# Nanobody variants against a Bacteroidota nucleotidyltransferase

Target, a nucleotidyltransferase from Bacteroidota (possibly one domain of it): MEPNALIIQKIKTFFLDKPVKKVYVFGSFARGEANENSDIDLYLELDYQQNTGLAFYGWFEQLKELLHVDVDLVTTNSASPYLKPFIEKDKRLVYERLS

Starting nanobody (VHH): EVQLVESGGGLVQAGGSLRLSCAASGFTSDYTITYWYRQAPGKEREWVAAISTRGRTLYADSVKGRFTISRDNSKNTVYLQMNSLKPEDTAVYYCNVEELFRGGRVEEYWGQGTQVTVSS

This is the structural model for those sequences.
């Protein structure tokens, strides 16, 4: 199991060149309740000036390989209205693009 | 076959400088992330710095302002310029590369390490 600090560092480096403004963790990982079987939930604010559809396709698998756990990707634009308040309550910022 | 070769380590007095190199060959993806890690005797390996293929950088707080990671794409080489060195910077420094492929595959490579010793 990767240490939480190493997981956060790998998330930051992964998104350095991606069309993403902000990345948050939420769910059990953000609450400190994750175990070795837990997914990592990421909440993304995309840079909507760029087409990101095909980029998303590869990100799930690349993050799974880098982090050695399953990763859920949810965007601020696609989160269901039912789930969004729970995400907003839990979320913790882990990456923000400068400029 | 991918190869990573670190160089540039050595003995230096506190306050001095060294430049480490990580020369790479054999990548078939056009996107990599290169890291420097270090491991002091009796301690866990710790992350030092990272650079993306496009040259964007991140640093650990303990080295920010003193270390600079850079790349020369014409030589497939990543550098770590270490200034204002302190005895606590003494460690084996490792180059680590993550090669990212379309479709999701990731390959990871490590160099053998280069020793940096900072005398007080």
């Amino acid at each position: 199991m990767e240490p939480n600090a190493l997981i956060i560092q790998k998330i930051k480096t992964f998104f350095l060149d991606k069309p993403v403004k902000k990345v948050y963790v939420f769910g059990s990982f953000a609450r400190g309740e994750a175990n070795e079987n837990s997914d990592i939930d990421l909440y993304l604010e995309l840079d909507y000036q760029q087409n990101t559809g095909l980029a998303f396709y590869g990100w799930f698998e690349q993050l799974k390989e880098l982090l050695h756990v399953d990763v859920d990707l949810v965007t601020t634009n696609s989160a269901s209205p039912y789930l969004k308040p729970f995400i907003e309550k839990d979320k913790r910022l882990v990456y923000e693009r400068l400029s | 076959e991918v190869q990573l070769v670190e160089s540039g380590g050595g003995l230096v007095q506190a306050g001095g400088s060294l430049r480490l190199s990580c020369a790479a060959s054999g990548f078939t993806s056009d996107y990599t992330i290169t890291y420097w890690y270090r491991q002091a005797p009796g301690k866990e390996r710790e992350w030092v710095a990272a650079i993306s293929t496009r040259g964007r950088t991140l640093y650990a707080d303990s080295v920010k302002g003193r270390f600079t990671i850079s790349r020369d794409n014409s030589k497939n080489t990543v550098y770590l310029q270490m200034n204002s060195l302190k005895p606590e910077d003494t460690a084996v420094y490792y180059c680590n590369v993550e090669e990212l492929f379309r479709g999701g595959r990731v390959e990871e490579y490590w160099g053998q390490g280069t020793q940096v010793t900072v005398s007080s």

The site spans two helical stretches of the target, one carrying Gln9, Lys10, Thr13, Phe14 and Leu16, the other Gln62, Glu65 and Leu66. Target Asp17 and Lys18 lie in a loop just after the first. Numbering is sequential along each chain and follows no antibody scheme.

Every structure and binding outcome here is computed, not measured. Each mutant is made from the running best, initially the starting nanobody, and compared with it. Swaps are always in the binder.

Mutant 1. Ser52→Arg/Leu100→Thr. Ser52 in CDR2 hydrogen-bonds to target Asp17, and Leu100 in CDR3 packs against target Phe14 and Gln62. Predicted binding is greatly reduced, and no reliable complex emerges. Arginine may crowd the loop, or threonine may offer too little nonpolar surface; the two effects cannot be separated.

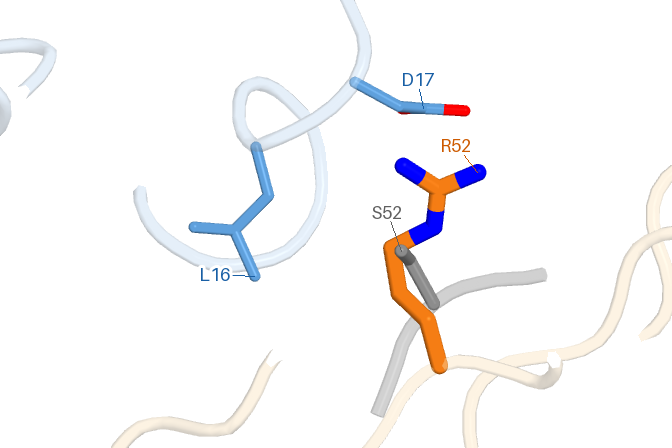
Ser52→Arg near target Leu16 and Asp17, with the old side chain gray, the new one orange and target residues blue. The close-ups each come from a single predicted structure, whose polar contacts are dashed; some don't hold up in repeat predictions, and the text doesn't count them.

Mutant 2. Arg54→Lys/Thr57→Trp. In CDR2, Arg54 rests against target Asp17, while Thr57 has no consistent partner. Predicted binding is improved, and this becomes the running best. Lys54 keeps the Asp17 contact and Trp57 only grazes target Leu16. These small differences do not explain the gain, and neither swap can be credited alone.

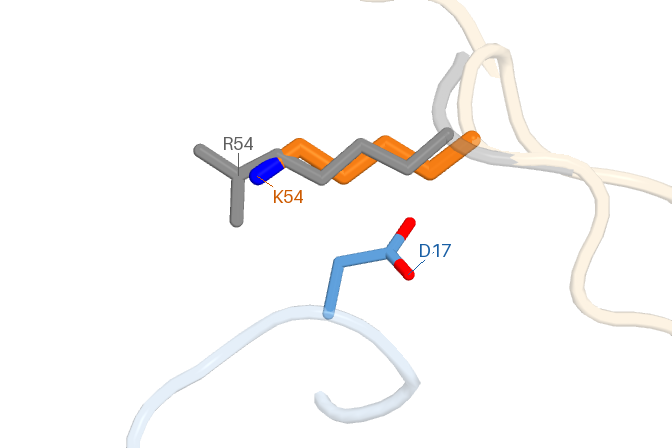
Arg54→Lys beside target Asp17.

Mutant 3. Arg56→Phe. This CDR2 arginine lies on target Leu16 and forms a salt bridge with Asp17. Predicted binding is sharply reduced, with the nanobody's placement uncertain. A phenyl ring could cover leucine, but probably leaves the aspartate short of a polar partner.

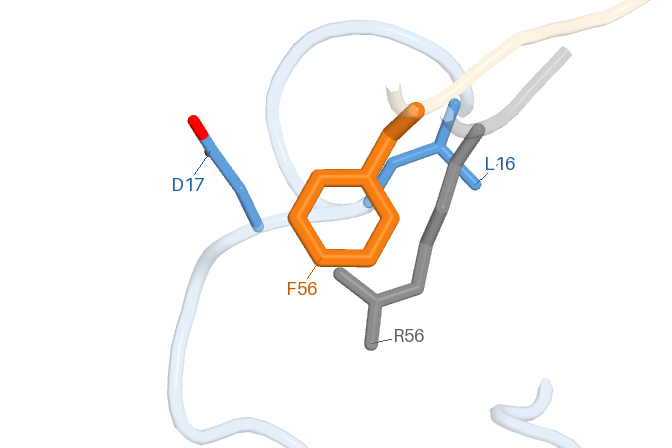
Arg56→Phe near target Leu16 and Asp17.

Mutant 4. Arg56→Ile puts a branched aliphatic side chain at the same contact with target Leu16 and Asp17. The result is a large reduction in predicted binding and no dependable model of the complex. As with phenylalanine, the likely problem is a side chain that cannot hydrogen-bond.

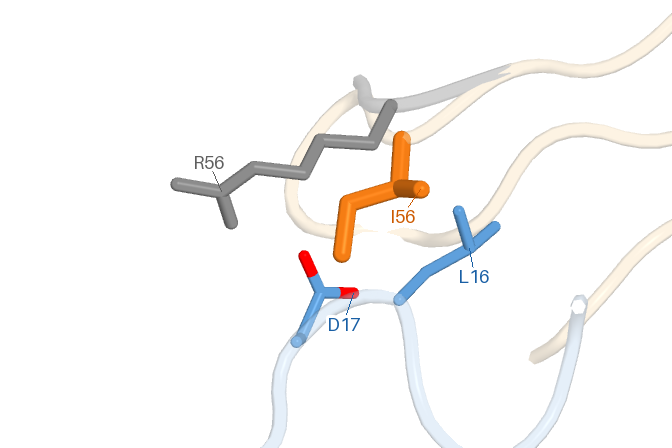
Arg56→Ile, laid onto the earlier design's pose, with target Leu16 and Asp17.

Mutant 5. Trp57→Ile replaces the CDR2 residue that brushes target Leu16. Predicted binding is greatly reduced. Ile57 brushes Leu16 too, and binder Arg56 even gains a hydrogen bond to that residue's backbone. The contacts do not account for the loss; tryptophan may instead support the shape of CDR2.

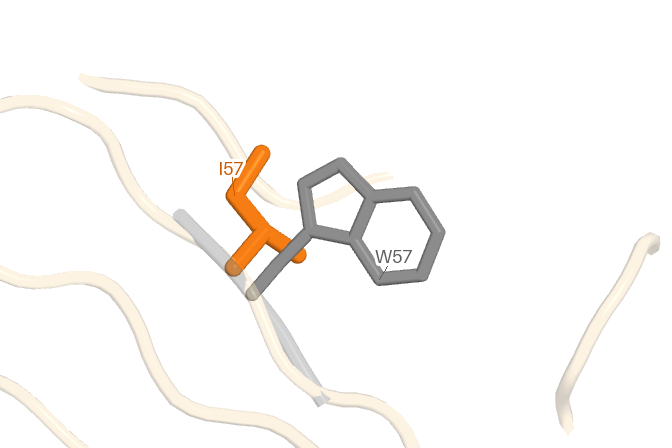
Trp57→Ile, with no target residue close enough to be drawn.

Mutant 6. Ser52→Asp changes the hydrogen-bond partner of target Asp17. Predicted binding is much reduced, and no convincing binding mode is found. A carboxylate in place of the hydroxyl would be expected to repel Asp17.

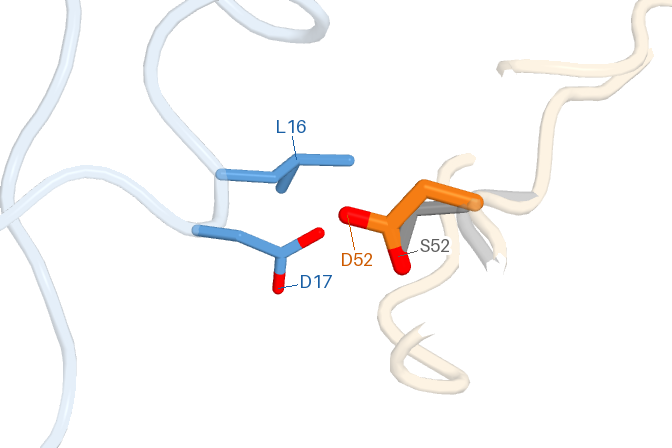
Ser52→Asp, laid onto the earlier design's pose, with target Leu16 and Asp17.

Mutant 7. Leu100→Tyr enlarges the residue lying on target Phe14 and Gln62. Predicted binding is essentially unchanged, so leucine stays. Tyr100 keeps those contacts and reaches target Leu66, suggesting that the patch accepts an aromatic ring without rewarding its extra size.

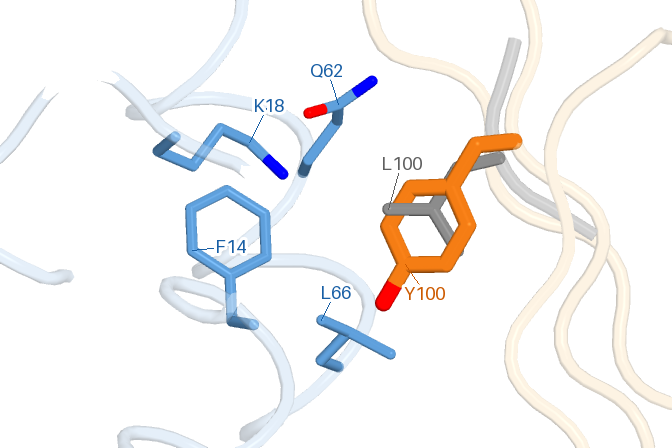
Leu100→Tyr among target Phe14, Lys18, Gln62 and Leu66.

Mutant 8. Tyr35→Val. This CDR1 tyrosine packs on target Gln9 and Thr13 and hydrogen-bonds to the latter. With predicted binding about unchanged, the swap is not kept. Val35 hardly reaches Gln9, but binder Tyr37 now packs on target Leu6, which may compensate.

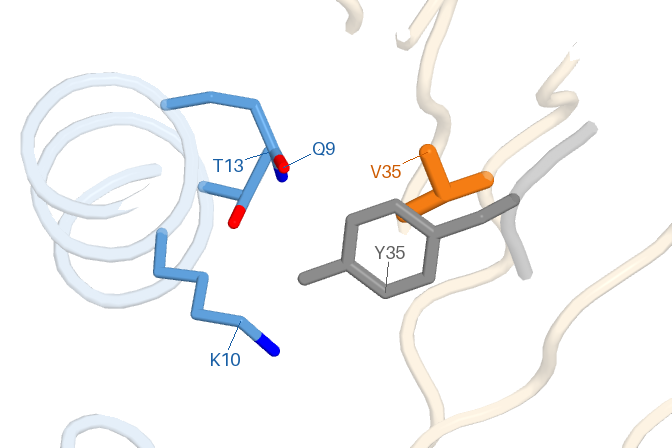
Tyr35→Val near target Gln9, Lys10 and Thr13.

Mutant 9. Leu100→Ala/Val106→Leu. In CDR3, Leu100 contacts target Phe14 and Gln62, and Val106 sits against target Gln62, Glu65 and Leu66. Predicted binding is heavily reduced, leaving no trustworthy pose. Alanine may open a gap or the longer leucine may crowd the helix, and either could be responsible.

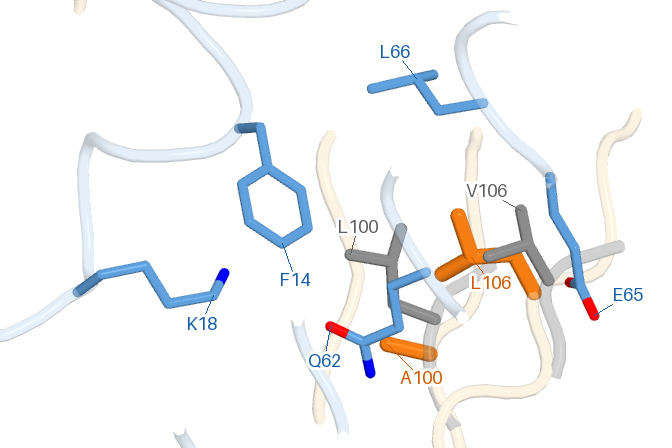
Leu100→Ala/Val106→Leu with target Phe14, Lys18, Gln62, Glu65 and Leu66.

Mutant 10. Tyr31→Glu. Tyr31 in CDR1 packs against target Asp17 and hydrogen-bonds to it. The swap improves predicted binding and joins the running best. Glu31 forms a salt bridge with target Lys18. Binder Thr53 and Lys54 gain backbone hydrogen bonds to Asp17, and Ser52 settles on target Leu16, although Leu100 leaves target Phe14. The charge pair and closer seating of CDR2 probably outweigh that loss.

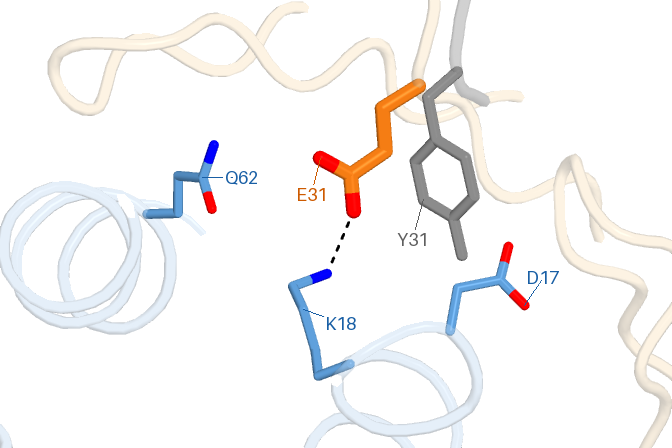
Tyr31→Glu near target Asp17, Lys18 and Gln62.

Mutant 11. Leu100→Asn alters a residue that now packs on target Leu66. Predicted binding is strongly reduced. Asn100 makes only glancing contact with target Phe14, Lys18, Gln62 and Leu66. Its amide is close to leucine in size, so polarity is the likely mismatch with this partly hydrophobic patch.

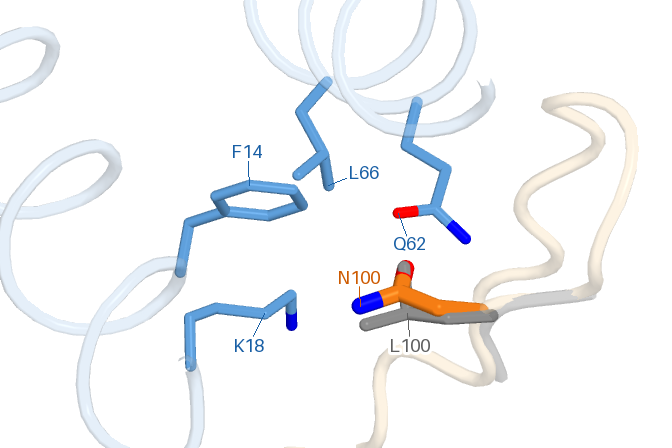
Leu100→Asn among target Phe14, Lys18, Gln62 and Leu66.

Mutant 12. Gly104→Arg. This CDR3 glycine skims target Gly58, Glu61, Gln62 and Glu65. Predicted binding is reduced. Arg104 packs on Gln62 and forms a salt bridge with Glu65, but the nanobody shifts, bringing CDR2 against target Tyr95, Arg97 and Leu98. Binder Glu31 loses its salt bridge, and Ile33 and Tyr35 lose their packing and hydrogen bond, respectively, with target Thr13. Accommodating arginine apparently costs more than it returns.

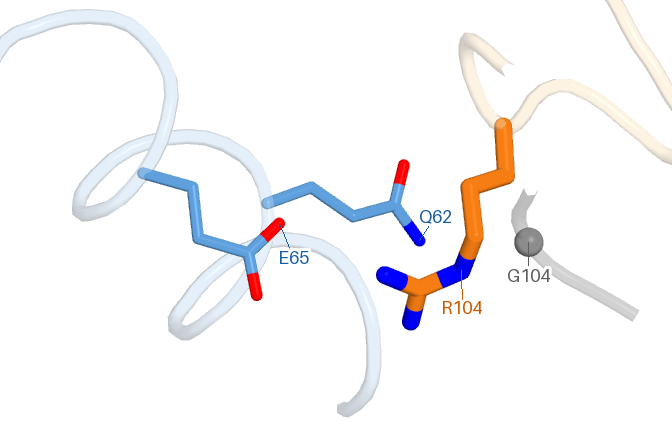
Gly104→Arg with target Gln62 and Glu65, the old binder laid onto the new pose.

Mutant 13. Gly104→Ser adds a small polar side chain where glycine skims the helix around target Gln62. Predicted binding is greatly reduced. Ser104 hydrogen-bonds to Gln62, while binder Val106 loses its packing on target Glu65. Since both long and short side chains fare poorly, CDR3 may depend on glycine's backbone freedom or close approach.

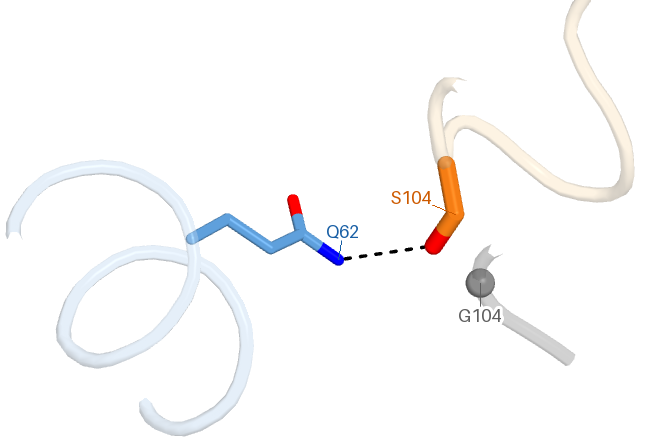
Gly104→Ser with target Gln62, the old binder laid onto the new pose.

Mutant 14. Arg56→Asn. Besides its contacts with target Leu16 and Asp17, Arg56 now lies near the like-charged target Arg97. Predicted binding is practically unchanged, and arginine is retained. Asn56 packs on Leu16 and hydrogen-bonds to its backbone and to Asp17. Set beside phenylalanine and isoleucine, this suggests that hydrogen bonding matters more here than charge.

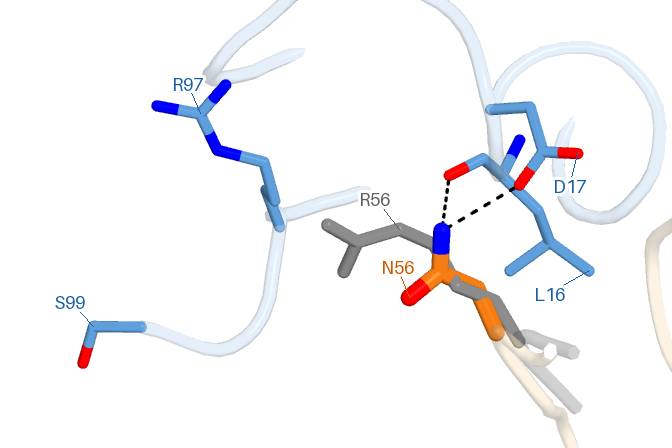
Arg56→Asn with target Leu16, Asp17, Arg97 and Ser99.

Mutant 15. Ile33→Trp/Gly104→Tyr. Ile33 in CDR1 packs on target Thr13, and Gly104 lightly touches the helix around target Gln62. The pair greatly reduces predicted binding and yields no credible complex. Losing glycine could be enough, given mutants 12 and 13, so tryptophan's own effect is unknown.

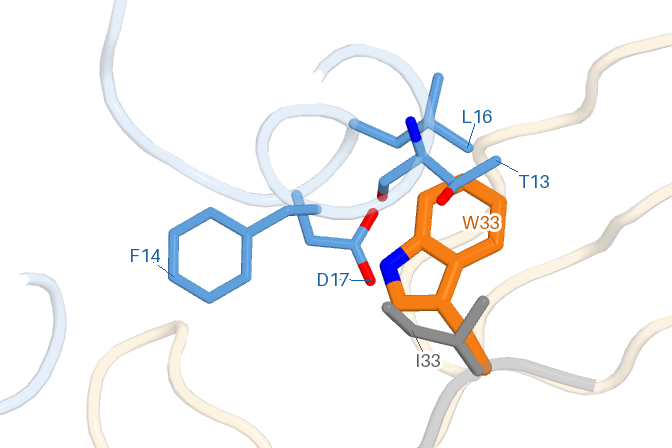
Ile33→Trp, laid onto the earlier design's pose, with target Thr13, Phe14, Leu16 and Asp17.

Mutant 16. Ile33→Leu moves the branch point of the side chain resting on target Thr13. Predicted binding is improved, making this the running best. Leu33 packs on target Phe14 as well as Thr13, and binder Leu100 regains Phe14. Binder Tyr35 loses its hydrogen bond to Thr13, while Arg56 is no longer close to target Arg97. Better hydrophobic cover of Phe14 is the likely benefit.

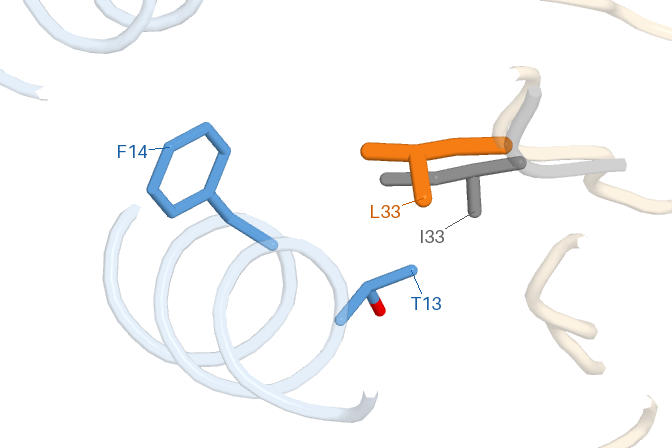
Ile33→Leu beside target Thr13 and Phe14.

Mutant 17. Leu100→Gly removes the side chain packed against target Phe14 and Leu66. A steep reduction in predicted binding follows, with no well-defined pose. Glycine presumably leaves the hydrophobic patch uncovered and may also loosen CDR3.

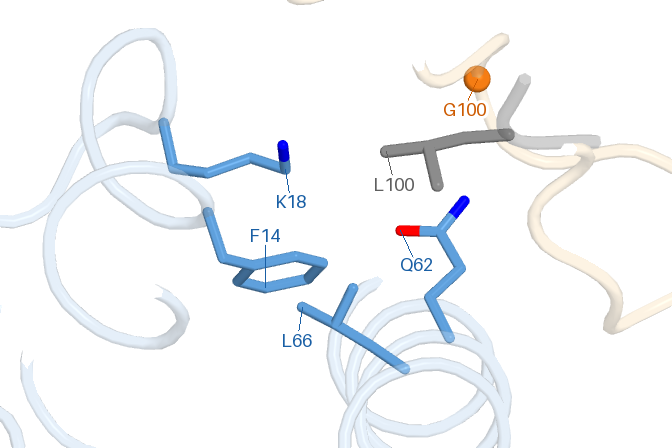
Leu100→Gly near target Phe14, Lys18, Gln62 and Leu66.

Mutant 18. Leu33→Ile/Lys54→Gly. Leu33 lies on target Thr13 and Phe14, while Lys54 packs on target Asp17 and hydrogen-bonds to it through the backbone. Predicted binding is reduced. Ile33 keeps only Thr13, and Gly54 only the backbone bond. At Thr13, binder Tyr35 recovers its hydrogen bond but Ala50 loses contact. Lost packing is a plausible cause, consistent with mutant 16, though the blame cannot be divided between the swaps.

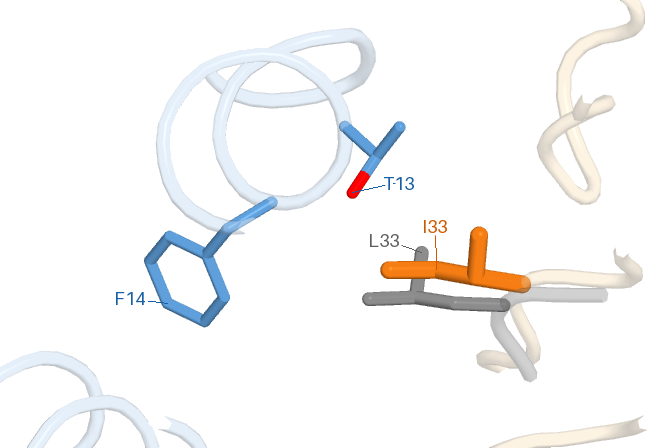
Leu33→Ile beside target Thr13 and Phe14.

The best design overall is mutant 16, carrying Tyr31→Glu/Ile33→Leu/Arg54→Lys/Thr57→Trp. Its predicted binding is greatly improved over the start, and its interface is modelled with moderate confidence.

Final sequence: EVQLVESGGGLVQAGGSLRLSCAASGFTSDETLTYWYRQAPGKEREWVAAISTKGRWLYADSVKGRFTISRDNSKNTVYLQMNSLKPEDTAVYYCNVEELFRGGRVEEYWGQGTQVTVSS

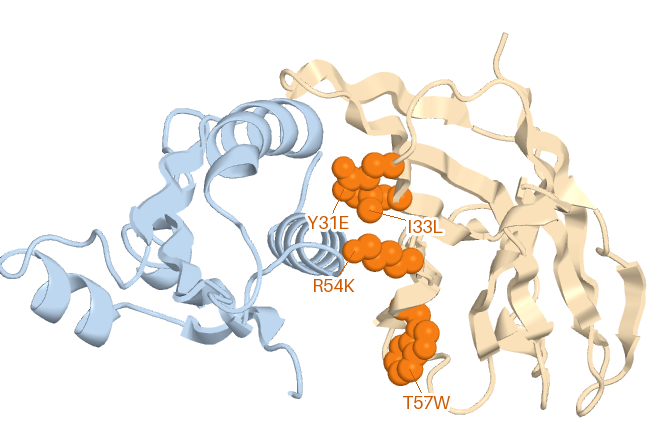
The whole final complex, with the target pale blue, the binder pale orange and side chains that differ from the start as orange spheres.

For this target, the predictions favor hydrophobic cover of Thr13, Phe14 and Leu66, supplied by leucine at binder position 33 and a sizeable, largely nonpolar residue at 100, such as leucine or tyrosine. At the target loop, they favor binder Glu31 opposite Lys18 and hydrogen-bond donors around Asp17: Ser52, the backbone at 53 and 54, and arginine or asparagine at 56. Binder Trp57 and Gly104 are preferred to the replacements tried, despite their light contacts, whereas Tyr35 can give way to valine.

The modelled interface also rests on binder residues never varied alone. Glu98 pairs with target Lys10, the Phe101 backbone bonds to target Gln62, and Trp47, Leu58 and Val106 pack against the helices.

The predictions argue against an acid at binder position 52, a purely hydrophobic residue at 56, isoleucine at 57, asparagine or glycine at 100, and a side chain at 104, even one that makes a new polar contact.